Scientist: The target is limonene-1,2-epoxide hydrolase: MTNNKRTIQKYMEGFRETDREKIQSCLTDDVEWEIPGLFHSRGRAAFNNHIVDPGFAGNPIISVTRMTEENDVVIAEGTVLATREDGTSLPLAFCDVFELENGKIRRLTSYLMETGKPASCSGV

The starting nanobody, numbered sequentially along its chain, is: QLQLVESGGGLVQAGGSLRLSCTASGSTGSLGWFRQGPGKEREFVAVIFAGDGETYYVDSVKGRFTISRDNAKNTLYLQMNSLKSEDTAVYYCAALYFTLGPVPYWGKGTRVTVSS

Computed backbone of the complex, before any changes:
Amino acid sequence: MTNNKRTIQKYMEGFRETDREKIQSCLTDDVEWEIPGLFHSRGRAAFNNHIVDPGFAGNPIISVTRMTEENDVVIAEGTVLATREDGTSLPLAFCDVFELENGKIRRLTSYLMETGKPASCSGV
Amino acid sequence: QLQLVESGGGLVQAGGSLRLSCTASGSTGSLGWFRQGPGKEREFVAVIFAGDGETYYVDSVKGRFTISRDNAKNTLYLQMNSLKSEDTAVYYCAALYFTLGPVPYWGKGTRVTVSS
Repeated sequence: MTNNKRTIQKYMEGFRETDREKIQSCLTDDVEWEIPGLFHSRGRAAFNNHIVDPGFAGNPIISVTRMTEENDVVIAEGTVLATREDGTSLPLAFCDVFELENGKIRRLTSYLMETGKPASCSGV
Repeated sequence: QLQLVESGGGLVQAGGSLRLSCTASGSTGSLGWFRQGPGKEREFVAVIFAGDGETYYVDSVKGRFTISRDNAKNTLYLQMNSLKSEDTAVYYCAALYFTLGPVPYWGKGTRVTVSS
């Protein structure tokens, strides 16, 4: 496993544990986070506001199913299962594109998609 | 399930003011405003985070727009001052669920038209 992939594993463990220090240790000072069509942030401080959301109960269940690396770019694919405070589930698929600098995340582009059943396909 | 209902849109002269409201039917985390202008992609306008209550704005509205929330009324507001023609858009309230990133749950939108 490469050093860059180890950084991404540590990053994901930080979210699983809600460990802000661990997550922050994986980032450059000027880290950028982009969610196409939704949100763009710059700097560690703005990133902090994305780590913990009190609208959720407990910690997210994160499964990283594949990591692919070329040069200093790591793509991580997987799923997240989060539980809202009202008890409803939020199942997601993600594909995160990490650009690293000296083993730390310089830029993250996140593609997230809710994977729950379509409203018309759910059984009673 | 969560419903978000926006109101307060309309026609307003450049330099004028307008206040948008968004009422949520249930508990929410962070809340935000996005907008989609004619022929443009939806863009971020402002967010108020559930945890620390910090606010962030897109640069083009800083100093002119103020986001706020009233937890007792379960209502999000956007006060828009010094309106410009480029502020013309459909404004969407969104509940933002942060896990590995923000996942929006959208309202239906309210139209704001700024005449010059």

Structures and outcomes here are all computed predictions, with nothing measured at the bench.

What does lysine in place of Phe98, in the binder's CDR3 loop, do?

Colleague: It underperforms the starting parent in silico. Phe98 lies against target His50 and Asp53, with a backbone hydrogen bond to Asp53. The lysine design has no reliable pose, perhaps because a flexible, charged chain cannot replace the ring's packing.

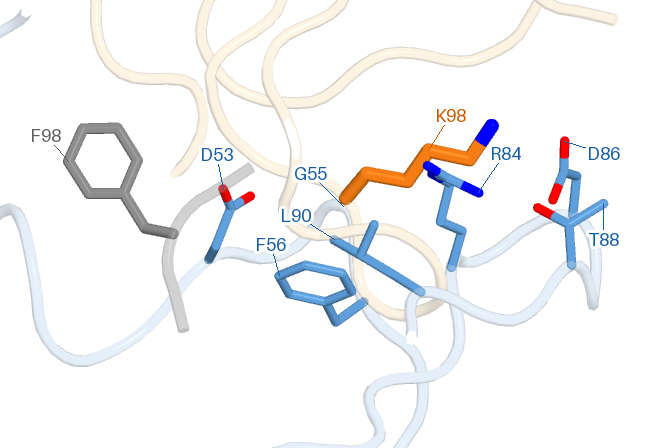
Lysine (orange) in place of Phe98 (gray), overlaid on the parent's pose, with target residues including Asp53 and Arg84 in blue. In every panel, a dashed line is a polar contact in that particular model; only those that persist from model to model count as bonds in the text.

Scientist: And leucine in place of Pro104, further along CDR3?

Colleague: This design underperforms the parent. Proline rests on target Leu38, whereas with leucine the binder cannot be placed confidently. Both are nonpolar, so proline's shape or rigidity may matter.

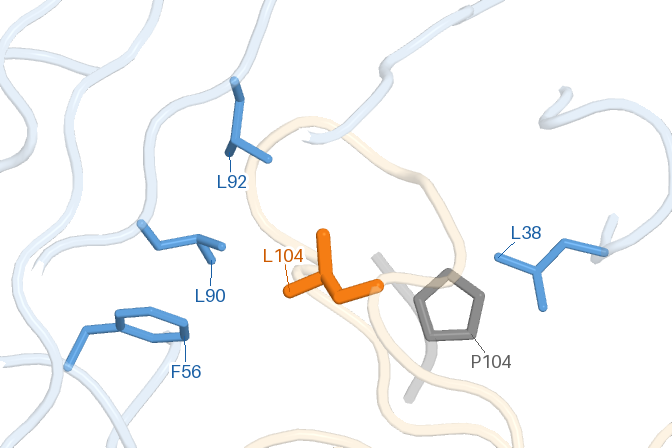
Leucine in place of Pro104, with target Leu38, Leu90 and Leu92.

Scientist: What about isoleucine in place of Val103?

Colleague: It underperforms too. Valine meets Leu92 and Leu112 on the target's strands, and the isoleucine design's pose is uncertain. There may be no room for an extra carbon.

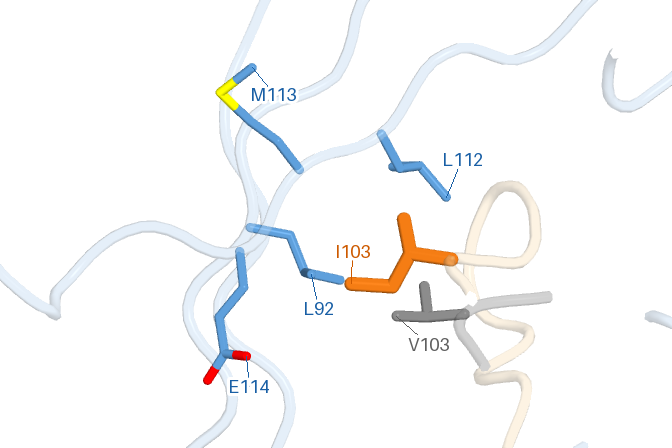
Isoleucine in place of Val103, with target Leu92 and Leu112.

Scientist: How about tyrosine in place of Ser27 in CDR1, with asparagine in place of Asp52 in CDR2?

Colleague: The pair outperforms the parent in silico, and both swaps carry forward. Asn52 hydrogen-bonds to target Asn49, which aspartate only grazes. Tyr27, like serine, just brushes target Glu85, but binder Thr28 now hydrogen-bonds to that glutamate. Binder Val103 also gains target Leu90, while binder Thr99 loses target Val80. This comparison cannot divide the credit.

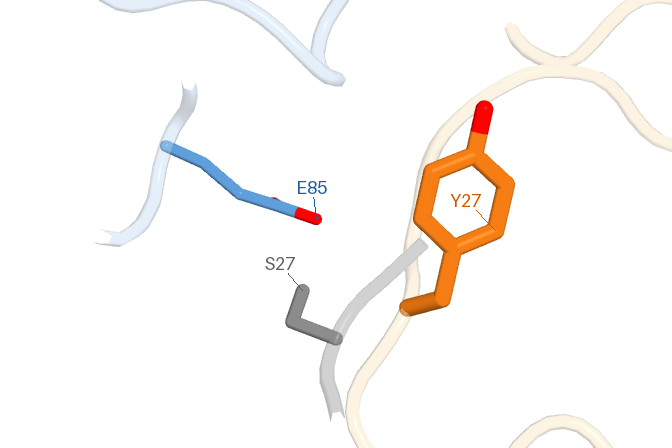
Tyrosine in place of Ser27, with target Glu85.

Scientist: What happens with alanine in place of Pro102 in CDR3?

Colleague: It outperforms the parent and takes over that role. Proline touches target Ile35 and Phe39, and alanine keeps only Ile35. However, binder Phe49 gains target Phe39, binder Phe98 gains Ile35, and binder Tyr105 hydrogen-bonds to target Arg84. Some packing on target Asp53 and Leu90 goes. Removing the ring may let neighbouring residues settle better.

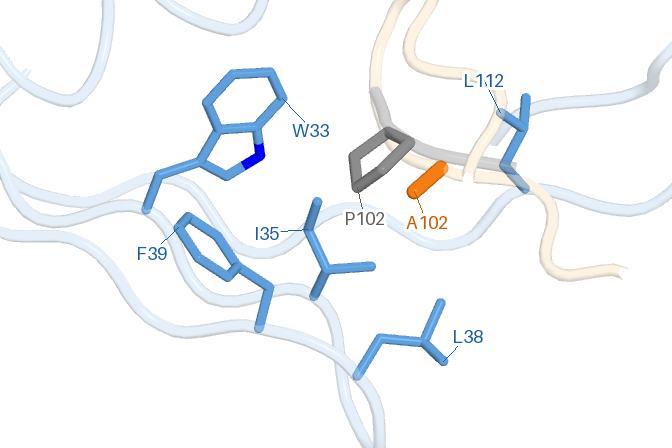
Alanine in place of Pro102, with target Ile35 and Phe39.

Scientist: And phenylalanine in place of Tyr27, together with arginine in place of Thr99?

Colleague: That design underperforms by a wide margin. In the parent, Tyr27 skims target Glu85 and Thr99 sits against target Phe56; with both swaps, no dependable pose emerges. A long, charged arginine may suit that aromatic neighbour poorly, though neither swap is isolated.

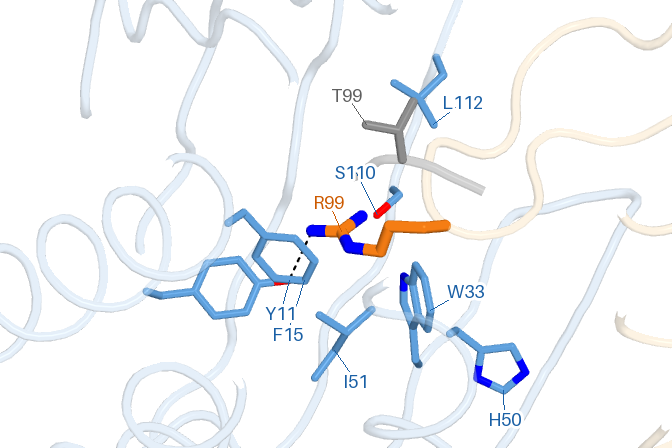
Arginine in place of Thr99, with target Tyr11, Phe15 and Trp33.

Scientist: What does tryptophan in place of Ala50 do in CDR2?

Colleague: It performs about level with the parent, which stays. Alanine contacts target Pro54, and tryptophan adds target Val52 and Asp53. But binder Phe44 and Val47 lose target Phe39, among other shifts, so gains and losses may cancel.

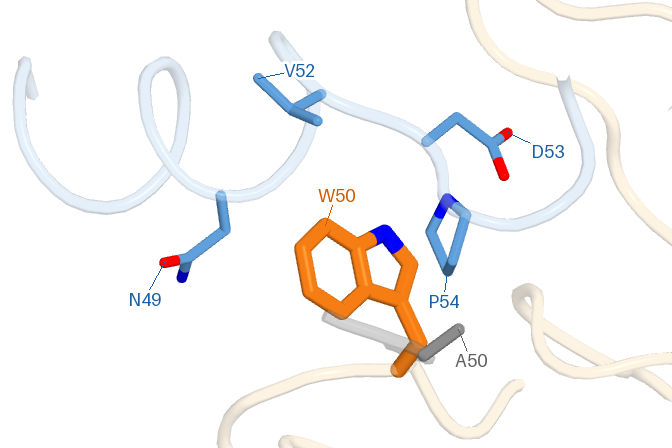
Tryptophan in place of Ala50, with target Val52, Asp53 and Pro54.

Scientist: And next door, serine in place of Gly51?

Colleague: Little changes in silico, so glycine remains. It has no steady target contact, and serine only grazes target Asn49, Val52 and Pro54. Target Asp53 gains hydrogen bonds to binder Ser30 but loses its bond to binder Phe98, apparently an even trade.

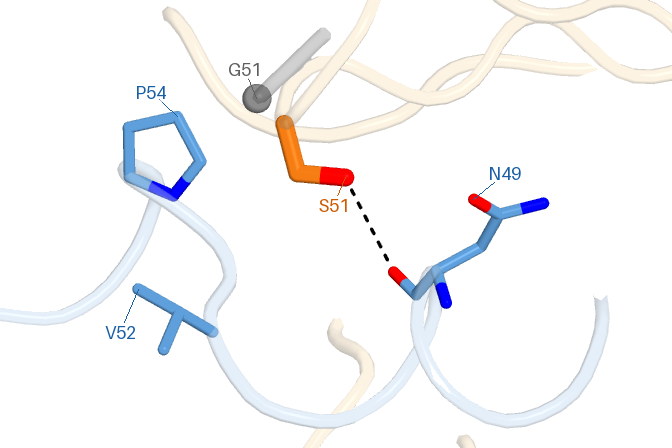
Serine in place of Gly51, with target Asn49, Val52 and Pro54.

Scientist: How does methionine in place of Leu100, in CDR3, fare?

Colleague: It roughly matches the parent and is not kept. Leucine sits among the target's Met12, Phe15, Ile62, Val80 and Phe94, and methionine reaches all but Val80. Hydrogen bonds shift elsewhere, including losses at binder Tyr105. This hydrophobic pocket seems to accept either side chain.

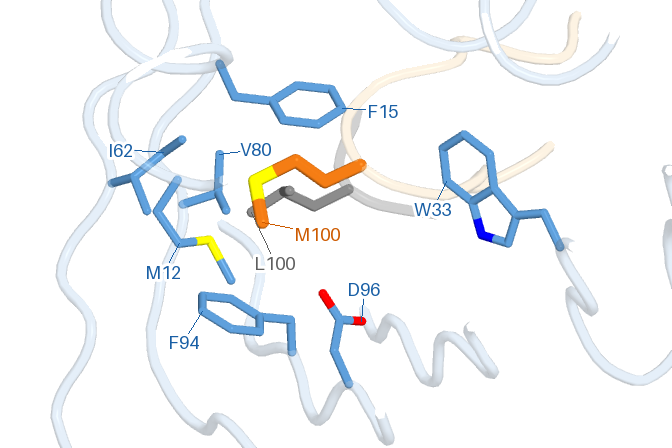
Methionine in place of Leu100, with target Met12, Phe15, Ile62 and Phe94.

Scientist: What about valine in place of Thr99?

Colleague: The result is about even, and threonine stays. The similarly shaped valine keeps target Phe56 and adds target Pro60, suggesting that threonine's hydroxyl is dispensable.

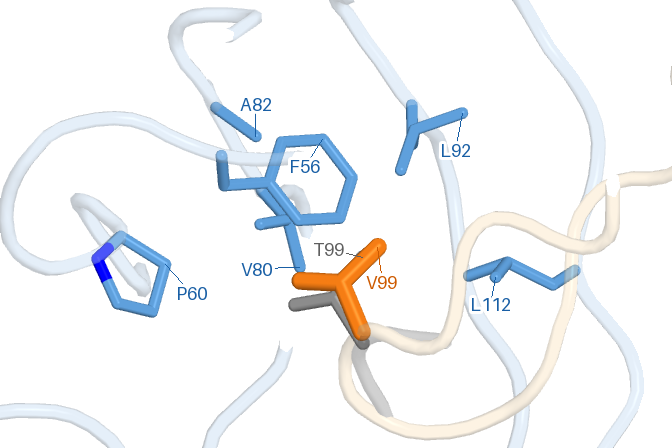
Valine in place of Thr99, with target Phe56 and Pro60.

Scientist: And serine in place of Glu54, in the binder's CDR2?

Colleague: It underperforms heavily in silico. Glutamate hydrogen-bonds to Asn49 on a target helix, while the serine design lacks a trustworthy pose. Serine may be too short to make that bond.

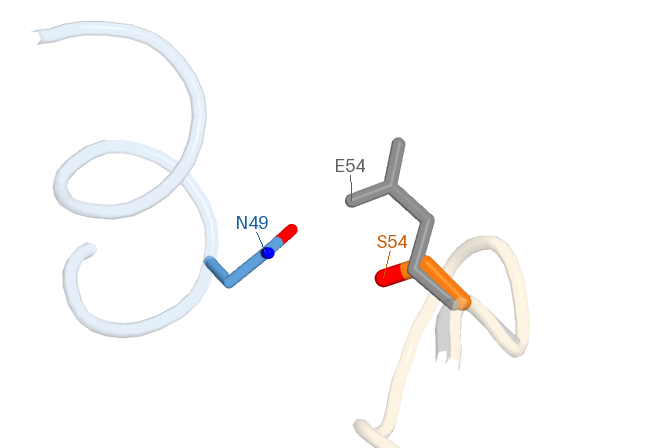
Serine in place of Glu54, overlaid on the parent's pose, with target Asn49.

Scientist: What comes of lysine in place of Thr28, plus valine in place of Thr99?

Colleague: Together they roughly tie with the parent, and neither is kept. Lys28 exchanges threonine's hydrogen bonds to target Glu85 for a salt bridge, and Val99 again adds target Pro60. Binder Tyr105 loses its bonds to target Arg84 and Glu114, which may offset the gains.

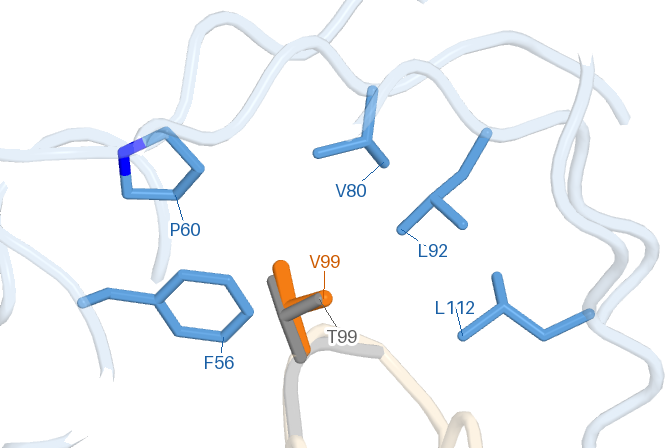
Valine in place of Thr99, with target Phe56, Pro60 and Val80.

Scientist: How about tryptophan in place of Phe98?

Colleague: This swap underperforms severely. Phenylalanine fits against target Ile35 and His50, with its backbone bonded to target Asp53, but tryptophan leaves the pose unresolved. Being aromatic seems insufficient, and the larger ring may not fit.

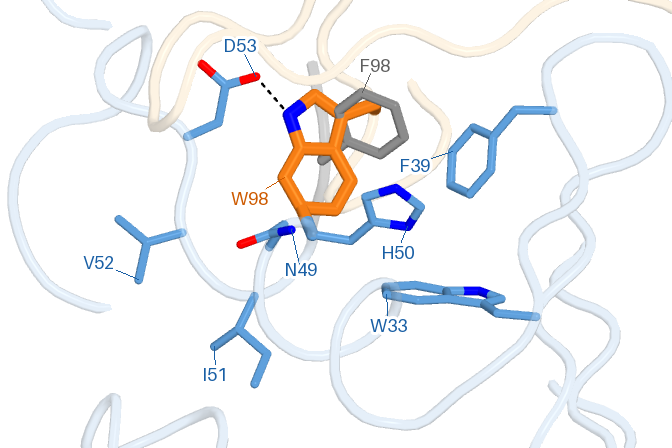
Tryptophan in place of Phe98, with target Phe39, His50 and Asp53.

Scientist: And glycine in place of Ala50?

Colleague: Glycine outperforms alanine in silico, giving a new parent. The contact with target Pro54 fades to a light touch, so the contacts do not explain the gain. Extra backbone freedom in CDR2 is one possibility.

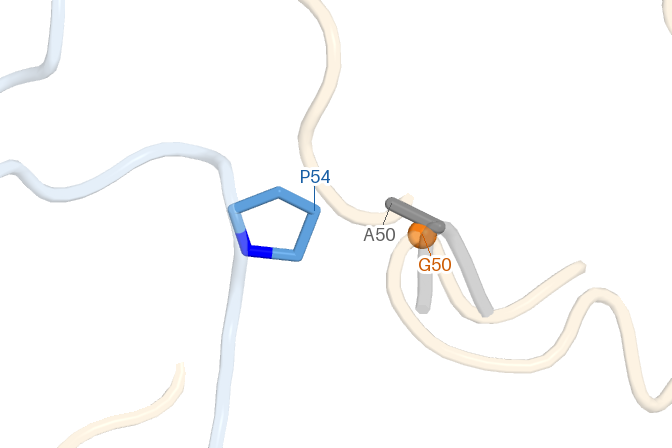
Glycine in place of Ala50, with target Pro54.

Scientist: What does serine in place of Tyr27 do on this parent?

Colleague: It underperforms. Tyrosine only brushes target Asp53, Gly55 and Glu85, while serine hydrogen-bonds directly to Glu85. Yet binder Thr28 loses its bonds to Glu85 and to the backbone of target Pro54, which may cost more than the new bond provides.

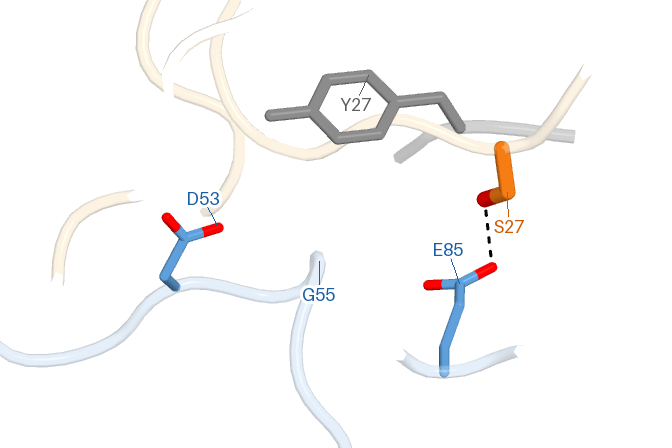
Serine in place of Tyr27, with target Asp53, Gly55 and Glu85.

Scientist: And lysine in place of Glu54?

Colleague: The design underperforms by a large margin and cannot be positioned with confidence. Lysine reverses the charge and cannot accept a hydrogen bond from target Asn49 as glutamate can. Alongside the serine result, this suggests a need for a long acceptor.

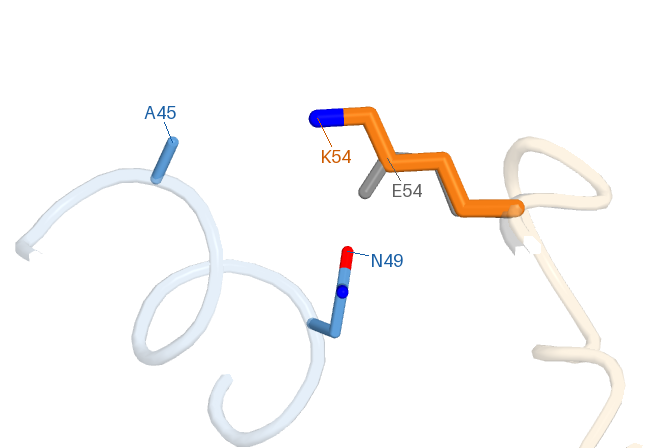
Lysine in place of Glu54, overlaid on the parent's pose, with target Ala45 and Asn49.

Scientist: What about asparagine in place of Tyr27?

Colleague: Asparagine underperforms tyrosine in silico. Like serine, it turns a glancing contact with target Glu85 into a hydrogen bond, and binder Thr28 loses the same bonds. Small polar residues here may compete with Thr28 for the glutamate.

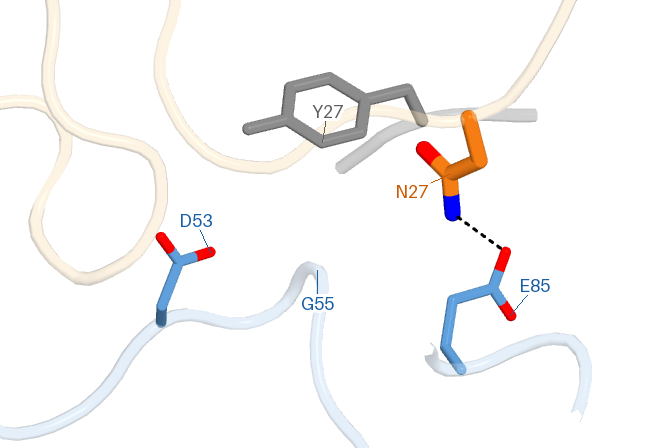
Asparagine in place of Tyr27, with target Asp53, Gly55 and Glu85.

Scientist: And phenylalanine in place of Leu96, near the start of CDR3?

Colleague: It underperforms the parent. Either residue scarcely reaches target Asp53, and binder Tyr27 gains contact with target Gly55, so the contacts leave this result unexplained.

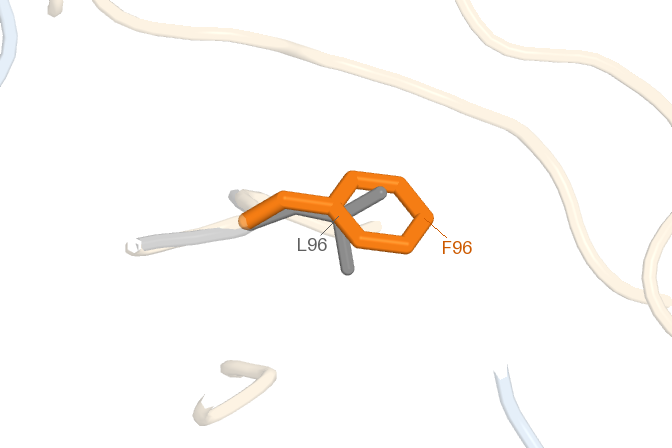
Phenylalanine in place of Leu96, with no target residue close enough to draw.

Scientist: Which design is best overall?

Colleague: The one combining Tyr27, Gly50, Asn52 and Ala102. It far outperforms the start in silico, and its predicted interface is moderately confident. Its sequence is: QLQLVESGGGLVQAGGSLRLSCTASGYTGSLGWFRQGPGKEREFVAVIFGGNGETYYVDSVKGRFTISRDNAKNTLYLQMNSLKSEDTAVYYCAALYFTLGAVPYWGKGTRVTVSS

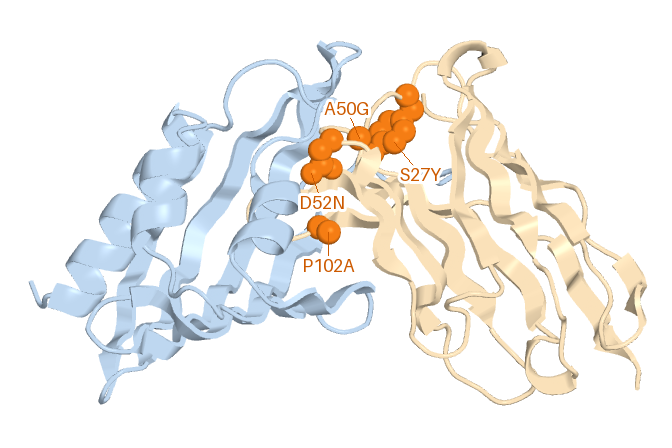
The final complex, with the target pale blue, the binder pale orange and side chains that differ from the start as orange spheres.

Scientist: So what does this target want from a binder?

Colleague: The predictions favor a closely fitting, largely hydrophobic CDR3. That means Phe98 against target Ile35 and His50, threonine or valine at 99 beside target Phe56, and leucine or methionine at 100 in the nonpolar pocket. They prefer alanine at 102, Val103 against target Leu92 and Leu112, and Pro104 on target Leu38. Binder aromatics such as Phe49, Tyr97 and Trp106 add packing, though no swap tests them.

Around that core, they favor binder Glu54 bonding to target Asn49, possibly helped by binder Asn52, along with glycine at 50 and a Tyr27 that leaves binder Thr28 bonded to target Glu85. They argue against lysine or tryptophan at 98, larger side chains at 96, 103 and 104, serine or lysine at 54, and small polar residues at 27. Arginine at 99 is suspect, but appears only in a pair. An added contact is not enough to improve the prediction, especially when a neighbour loses its own.